A binder for this site has to cover a surface where aromatic rings lie among charged and polar groups. The rings offer area to pack against, but any polar group buried alongside them gives up water and needs a new partner. The target was a bacterial transcription regulator containing a PadR N-terminal domain, and the starting design was a 70-residue minibinder with two helices.

Target sequence: MGQRDDQNANLIRGNTELLVLGVLRDGPAYGYSIAREIERRAQGVISLKQGSIYPLLYALEEDGLVSSEWSTPVRGERPRRMYRITESGLADLERRLDLFIRFSNAVRHVVPPLEEGS

Starting binder sequence: SSDMTPEQYAELYKEILKELKALIAEFASMDLGKISEKKREYYEDTIAQMINALYDAIEDYKEAKKEAAQ

A model of the two together, with the target as the first chain:
Amino acid sequence: MGQRDDQNANLIRGNTELLVLGVLRDGPAYGYSIAREIERRAQGVISLKQGSIYPLLYALEEDGLVSSEWSTPVRGERPRRMYRITESGLADLERRLDLFIRFSNAVRHVVPPLEEGS
Amino acid sequence: SSDMTPEQYAELYKEILKELKALIAEFASMDLGKISEKKREYYEDTIAQMINALYDAIEDYKEAKKEAAQ
Repeated sequence: MGQRDDQNANLIRGNTELLVLGVLRDGPAYGYSIAREIERRAQGVISLKQGSIYPLLYALEEDGLVSSEWSTPVRGERPRRMYRITESGLADLERRLDLFIRFSNAVRHVVPPLEEGS
Repeated sequence: SSDMTPEQYAELYKEILKELKALIAEFASMDLGKISEKKREYYEDTIAQMINALYDAIEDYKEAKKEAAQ
């Protein structure tokens, strides 16, 4: 994989992490639910495989931006892992969103829309 | 309530299972004495989470079938 491909993968990962933090800002969730909620909110424009969400959650937890807790199994019940955004995660989310908005605005000034309504 | 059909949940289950089998095979091919503890924890955690996702898909399938029958 070339250096350009590594940079693209990092950009995609960072943008997906923004979306994960955004879902968790609204409440704690299981990993299975986060992937489905992203796709639902994005109205199908963004598709995220279930196996892709867990590496992102692992990295976010390692960075202290989310925390998690395994449920204590009751007889016959399976353990489930609930993810929550931390105070550091909220601050990081606000910073990422602000940077994204500023960049988006800068792009529109450099490359304005060709015509109204298109 | 369910936001997908039973057929859509069945397809999701199959996709998760395919990904899980590949991950288990990859992990099983590793020399556990040579990989870092962080790398071992990553695989173990991801496998456990995907097993839970399979159970979640089964439960959602059952709920979607129940709603379709009403």

All structures here were predicted, and every effect on binding was a computational judgment of the modelled interface, with nothing measured.

At the start, the binder's second helix made most of the contacts, reaching target Tyr32, Tyr54, Tyr58, Trp70 and several arginines. Its first helix touched target Arg36, Gln50 and Gly51. Each trial mutated the best design so far and was compared with it.

The first trial made Tyr9→Leu, and the modelled interface deteriorated. On the binder's first helix, Tyr9 had hydrogen-bonded to target Arg36. Leucine has no hydroxyl to offer, which may explain the loss, although the variant could not be placed reliably enough to show its contacts.

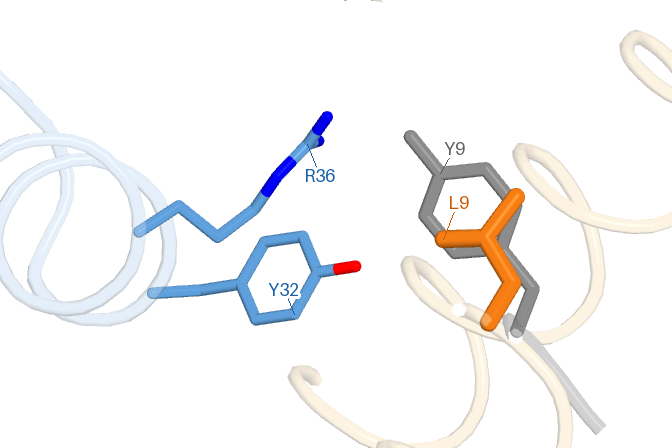
Tyr9→Leu near target Tyr32 and Arg36, with the old side chain gray, the new one orange and target residues blue. These views use one predicted model apiece and draw its polar contacts as dashes; the text follows the consensus of the predictions, so the two can differ.

With Asn52→Trp/Ala53→Ile, the modelled interaction got much weaker. In the second helix, binder Asn52 had hydrogen-bonded to target Arg78 and the backbone of Pro79, while binder Ala53 rested against target Tyr32. No dependable pose emerged. Losing the amide and adding bulk were both plausible causes.

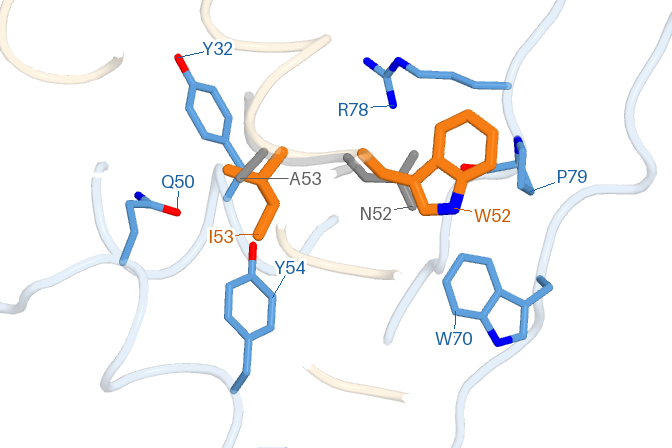
Asn52→Trp/Ala53→Ile laid onto the earlier pose, with target Tyr32, Tyr54, Arg78 and Pro79.

Tyr55→Asn weakened the modelled interaction. The binder's tyrosine had lain against target Arg78, and an aromatic face suits arginine's flat, positive end. The variant's placement was uncertain, but a small amide probably could not supply that surface.

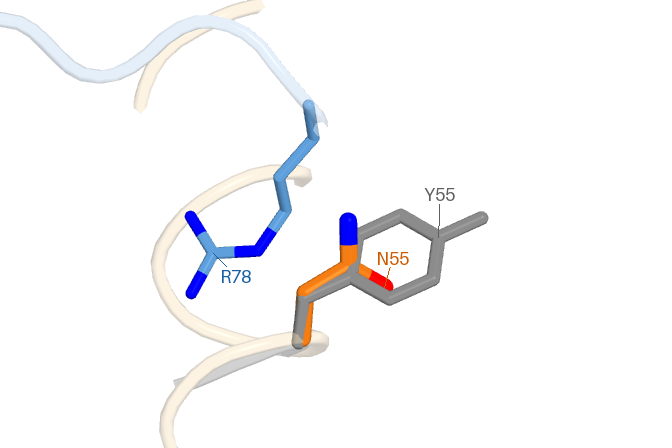
Tyr55→Asn laid onto the earlier pose, beside target Arg78.

Next came Asp45→Leu/Tyr55→Gly, and the modelled interface deteriorated sharply. Binder Asp45 had formed a salt bridge with target Arg81, so this pair removed partners for both target Arg81 and Arg78. Glycine also tends to loosen helices. Any of these could have contributed, and there was no trustworthy pose to inspect.

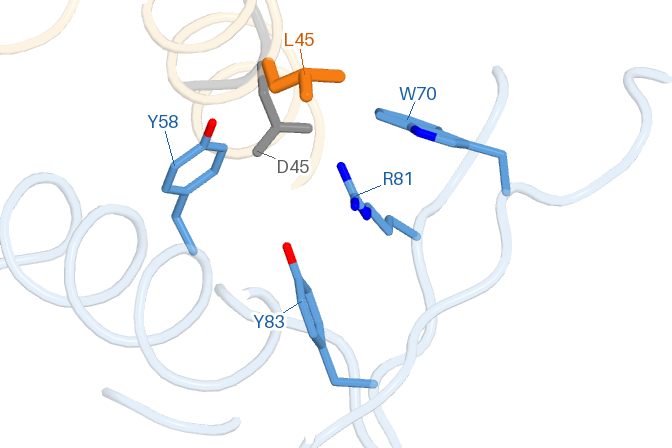
Asp45→Leu laid onto the earlier pose, with target Tyr58, Trp70, Arg81 and Tyr83.

Glu15→Ala/Gln49→Phe made the modelled interaction far weaker. Binder Glu15 had no persistent target contact, whereas binder Gln49 nestled among target Tyr54, Trp70, Arg81 and Tyr83, hydrogen-bonding to the last. The model could not settle on a pose. Gln49 was the likelier source of trouble, since phenylalanine is bulkier and cannot make that bond.

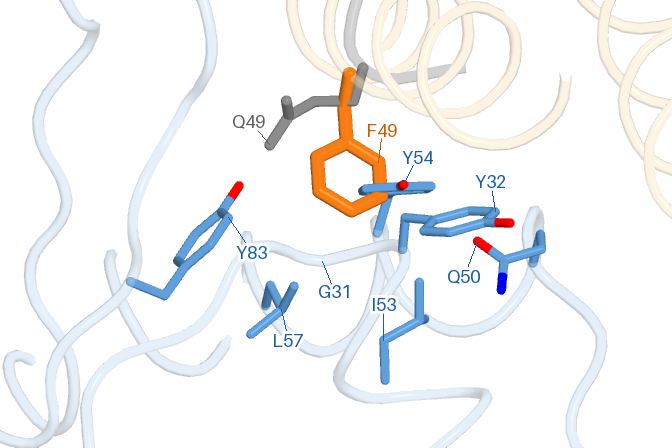
Gln49→Phe laid onto the earlier pose, with target residues including Tyr32, Tyr54 and Tyr83.

With Ala53→Asp/Ile58→Thr, the modelled interface improved greatly, and this became the best design so far. Binder Ala53 had only packed against target Tyr32. The aspartate kept that contact, packed against target Tyr54, and hydrogen-bonded to both Tyr54 and the Tyr32 backbone. Binder position 58 made no steady contact before or after. A short carboxylate finding ready hydrogen-bond donors seemed the best explanation, though neither mutation was tested alone.

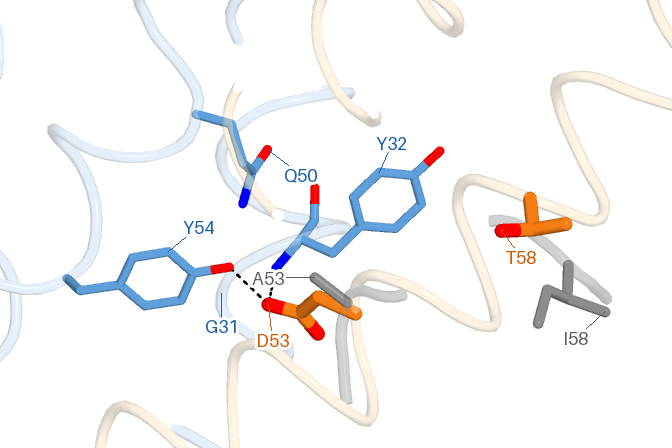
Ala53→Asp/Ile58→Thr, with target Gly31, Tyr32, Gln50 and Tyr54.

On that new background, Glu19→Ile/Asp45→Asn left the modelled interaction much weaker. Binder Glu19, on the first helix, had hydrogen-bonded to the backbone of target Gln50 and Gly51, which an isoleucine side chain cannot do. Asparagine kept the size of binder Asp45 but lacked its charge for target Arg81. Either loss might have mattered, and the pose was too uncertain to say more.

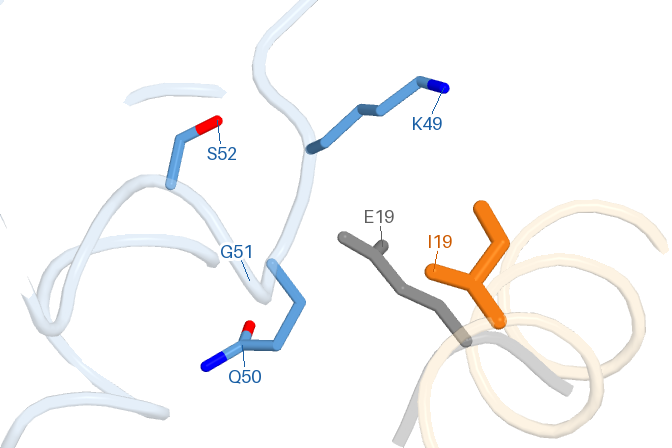
Glu19→Ile laid onto the earlier pose, with target Lys49, Gln50, Gly51 and Ser52.

The modelled interface deteriorated severely with Gln49→Trp/Asp60→Gly. Tryptophan put a large ring where binder Gln49 had fitted among the target's aromatics, and glycine removed the side chain with which binder Asp60 had touched and hydrogen-bonded to target Tyr32. With no reliable placement, crowding and the missing bond remained possible explanations.

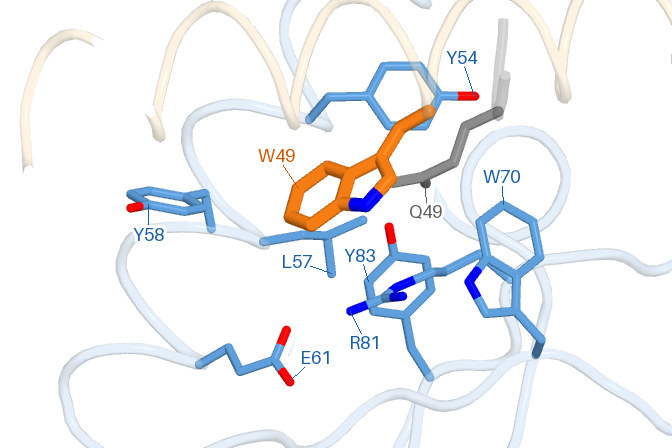
Gln49→Trp, with target residues including Tyr54, Trp70, Arg81 and Tyr83.

Ser2→Ala/Ala57→Lys greatly weakened the modelled interaction. Ser2, in the binder's opening loop, had only grazed target Gln43, and alanine made no steady contact. Binder Lys57 still touched target Tyr32, as Ala57 had, but binder Ile16 lost that ring and binder Leu20 lost target Gln50. The longer side chain may have disturbed the seating of the first helix.

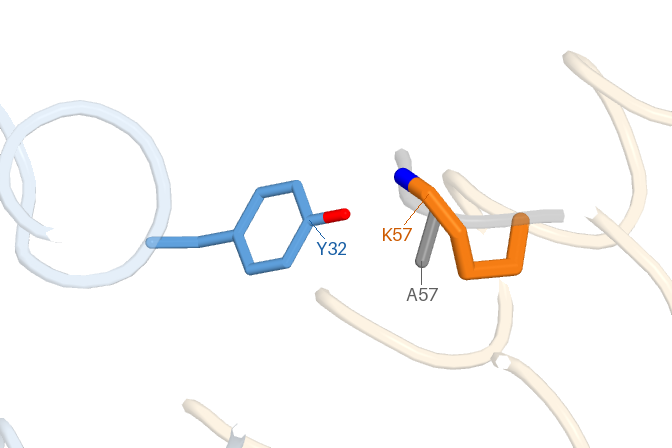
Ala57→Lys beside target Tyr32.

After Ile16→Arg/Gln49→Asn, the modelled interaction was much weaker. Binder Ile16 had packed against target Tyr32 and Gln50, whereas arginine merely brushed Gln50 and Gly51. Binder Asn49 kept the hydrogen bond to target Tyr83 but no longer packed against it or Arg81. Both replacements apparently filled their spaces less well.

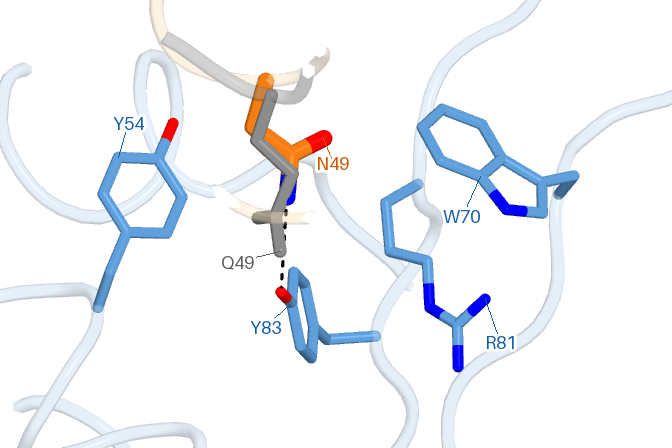
Gln49→Asn, with target Tyr54, Trp70, Arg81 and Tyr83.

Tyr9→Gln/Tyr42→Thr caused a large deterioration in the modelled interface. Binder Tyr9 by then only skimmed target Arg40, and glutamine held no lasting contact. Binder Thr42 still met target Tyr58, though threonine offers less surface than the tyrosine it replaced. Nearby, binder Lys38 lost its salt bridge to target Glu62, suggesting that this end of the helix sat less well.

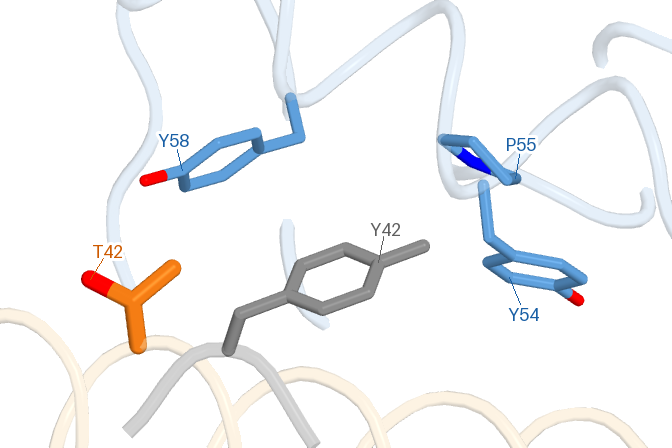
Tyr42→Thr, with target Tyr54, Pro55 and Tyr58.

With Ala48→Trp/Met50→Lys, the modelled interface was essentially unchanged, and the pair was not kept. Binder position 48 still packed against target Trp70, and binder position 50 against target Tyr54. The ring presumably found room, while lysine's hydrocarbon stem could stand in for methionine. Opposing effects might also have cancelled.

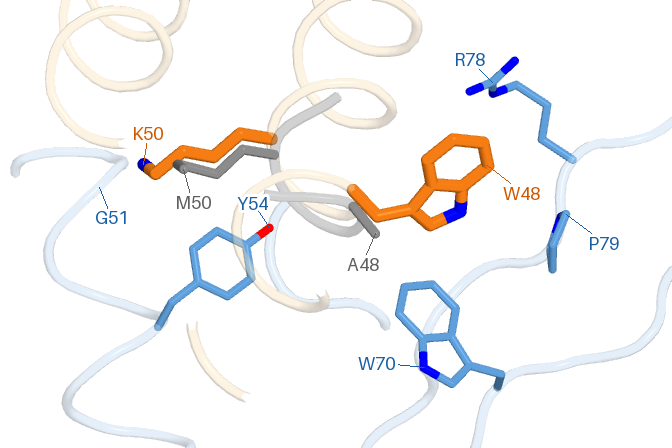
Ala48→Trp/Met50→Lys, with target residues including Gly51, Tyr54 and Trp70.

Ala57→Gly/Asp60→Lys made the modelled interaction far weaker. Both binder residues had contacted target Tyr32, with Asp60 supplying a hydrogen bond. The variant had no well-defined pose, but glycine would remove a packing methyl group and lysine would bring positive charge near target Arg36.

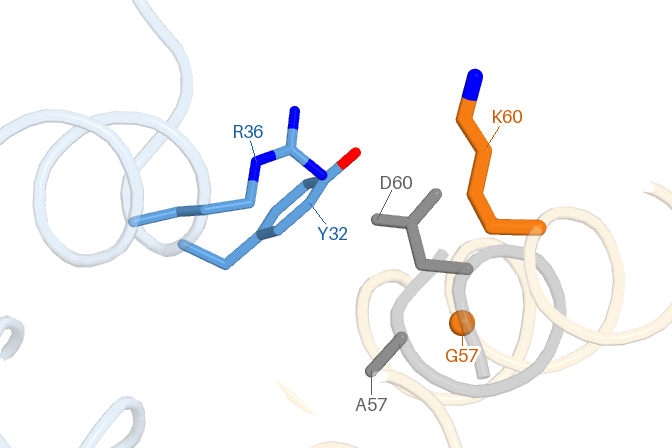
Ala57→Gly/Asp60→Lys, with target Tyr32 and Arg36.

Lys18→Glu strengthened the modelled interaction and was carried forward. Neither side chain at this first-helix position steadily touched the target. Elsewhere, binder Asp3 gained a salt bridge to target Arg40 and binder Met4 reached target Glu39, while binder Ile16 and Glu19 lost some contacts. The reversed charge may have suited the target's basic surface from a distance, but direct contacts did not explain the gain.

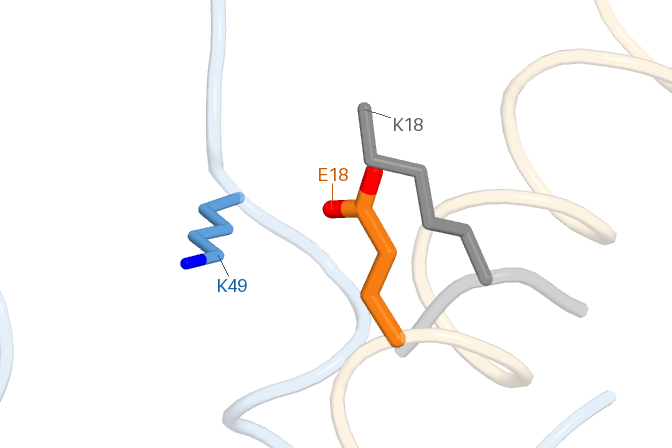
Lys18→Glu, with the old binder laid onto the new pose, and target Lys49.

With Asp3→Glu/Met4→Tyr in the opening loop, the modelled interface deteriorated. Binder Glu3 kept the salt bridge to target Arg40 and added one to Arg36, but came close to the like-charged target Glu37. Binder Tyr4 traded methionine's packing on target Glu39 and Arg40 for packing on Arg36 and a hydrogen bond to Glu39. Repulsion and lost first-helix contacts may have outweighed the new bonds.

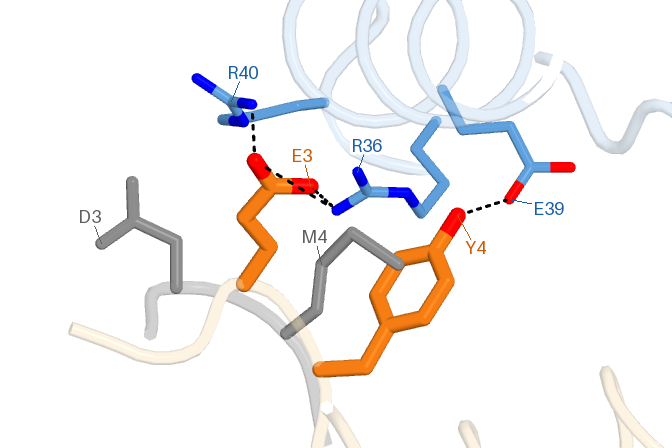
Asp3→Glu/Met4→Tyr, with target Arg36, Glu39 and Arg40.

The modelled interaction got much weaker with Ala48→Val/Asp53→Glu. Binder Val48 still touched target Trp70. Binder Glu53 kept aspartate's hydrogen bond to target Tyr54 but lost the one to the Tyr32 backbone, along with packing on Tyr30 and Tyr54, and the pose shifted. The extra methylene probably misplaced the carboxylate, although valine's poor fit to helices could have contributed.

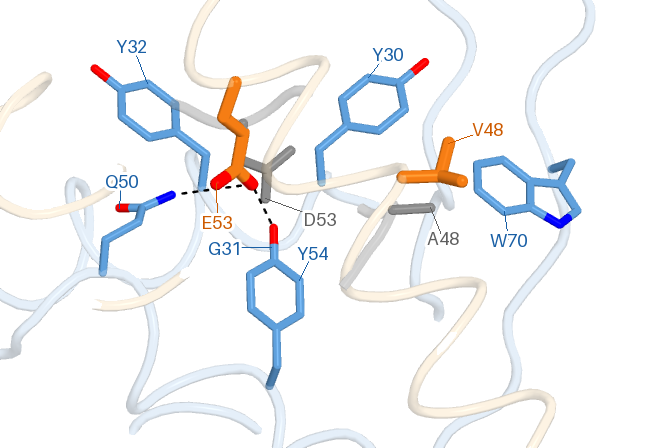
Ala48→Val/Asp53→Glu, with target residues including Tyr30, Tyr32, Tyr54 and Trp70.

Leu17→Lys/Glu41→Lys improved the modelled interface, giving a new best design so far. These binder positions, one on each helix, had no steady target contact before or after. Binder Asp45 gained a hydrogen bond to target Trp70, and binder Ile16 and Glu19 regained contacts at target Gln50 and Gly51, while the opening loop lost several. The effect was presumably indirect, and the added positive charge argued against a simple preference for acidic binders.

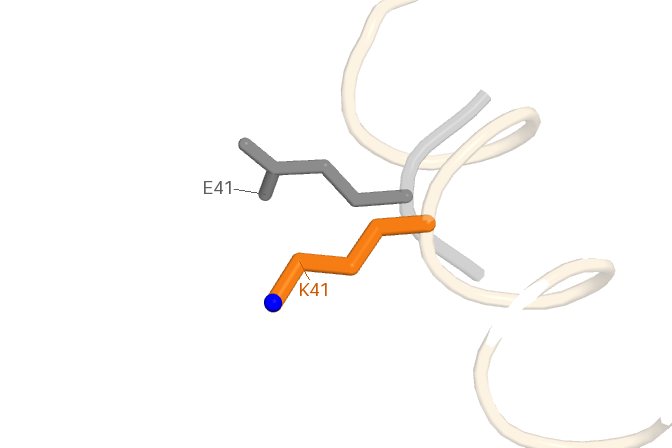
Glu41→Lys, with no target residue close enough to be drawn.

Ile16→Arg/Asp45→Val then made the modelled interface deteriorate sharply. Binder Arg16 still packed against target Gln50 and added a salt bridge to Glu39. Binder Val45 merely touched target Arg81, giving up aspartate's salt bridge there and its packing and hydrogen bond with Trp70. The new ion pair apparently could not compensate, though the arginine may itself have been costly.

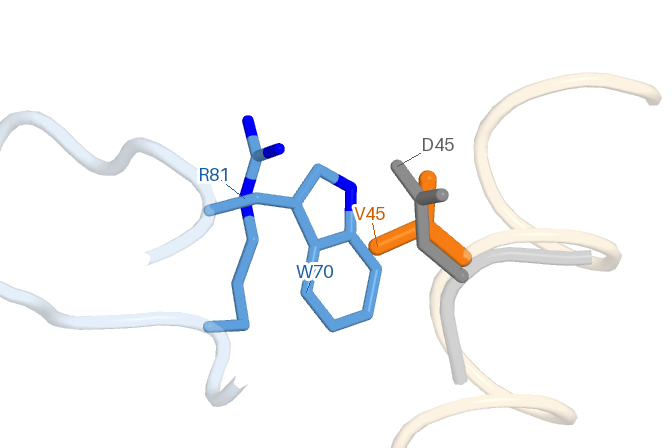
Asp45→Val, with target Trp70 and Arg81.

The best design overall carried Leu17→Lys/Lys18→Glu/Glu41→Lys/Ala53→Asp/Ile58→Thr. Its modelled interaction was much stronger than the starting design's, and its interface was predicted with confidence.

Final binder sequence: SSDMTPEQYAELYKEIKEELKALIAEFASMDLGKISEKKRKYYEDTIAQMINDLYDATEDYKEAKKEAAQ

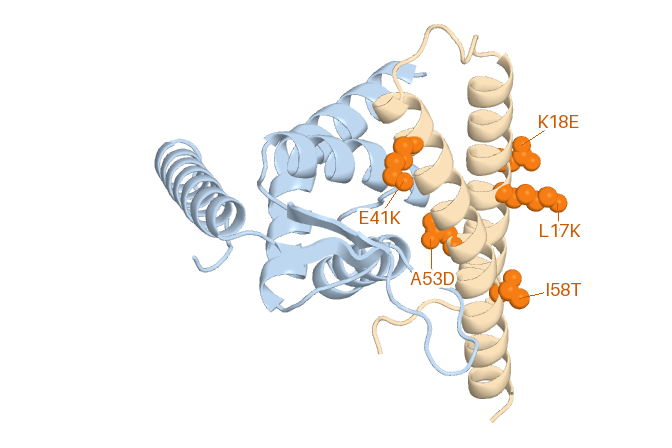
The whole final complex, with the target pale blue, the binder pale orange and side chains that differ from the start as orange spheres.

Taken together, the predictions favored a second helix presenting well-fitted polar groups to the target's rings and arginines. At binder position 53 they favored a short aspartate, which in the final design hydrogen-bonded to target Gln50 and Tyr54. They also favored keeping binder Gln49 among target Tyr54, Trp70 and Tyr83, and binder Asp45 against target Trp70 and Arg81. Target Arg78 was served by binder Asn52 and the ring of Tyr55, target Arg80 by binder Asp56, and target Tyr32 by a small Ala57 and a hydrogen-bonding Asp60 on the binder. Binder Tyr9, Ile16, Glu19 and Tyr42 also appeared worth keeping.

The predictions disfavored tyrosine replacements at binder positions 9 and 55, and variants that removed the charge at 45, resized Gln49, put arginine at 16, or put glycine or lysine at 57 or 60. Most of these mutations came in pairs, so their individual roles remained inferences. Extra bulk or a new salt bridge did not guarantee a stronger modelled interaction, while positions outside the contact surface were worth exploring.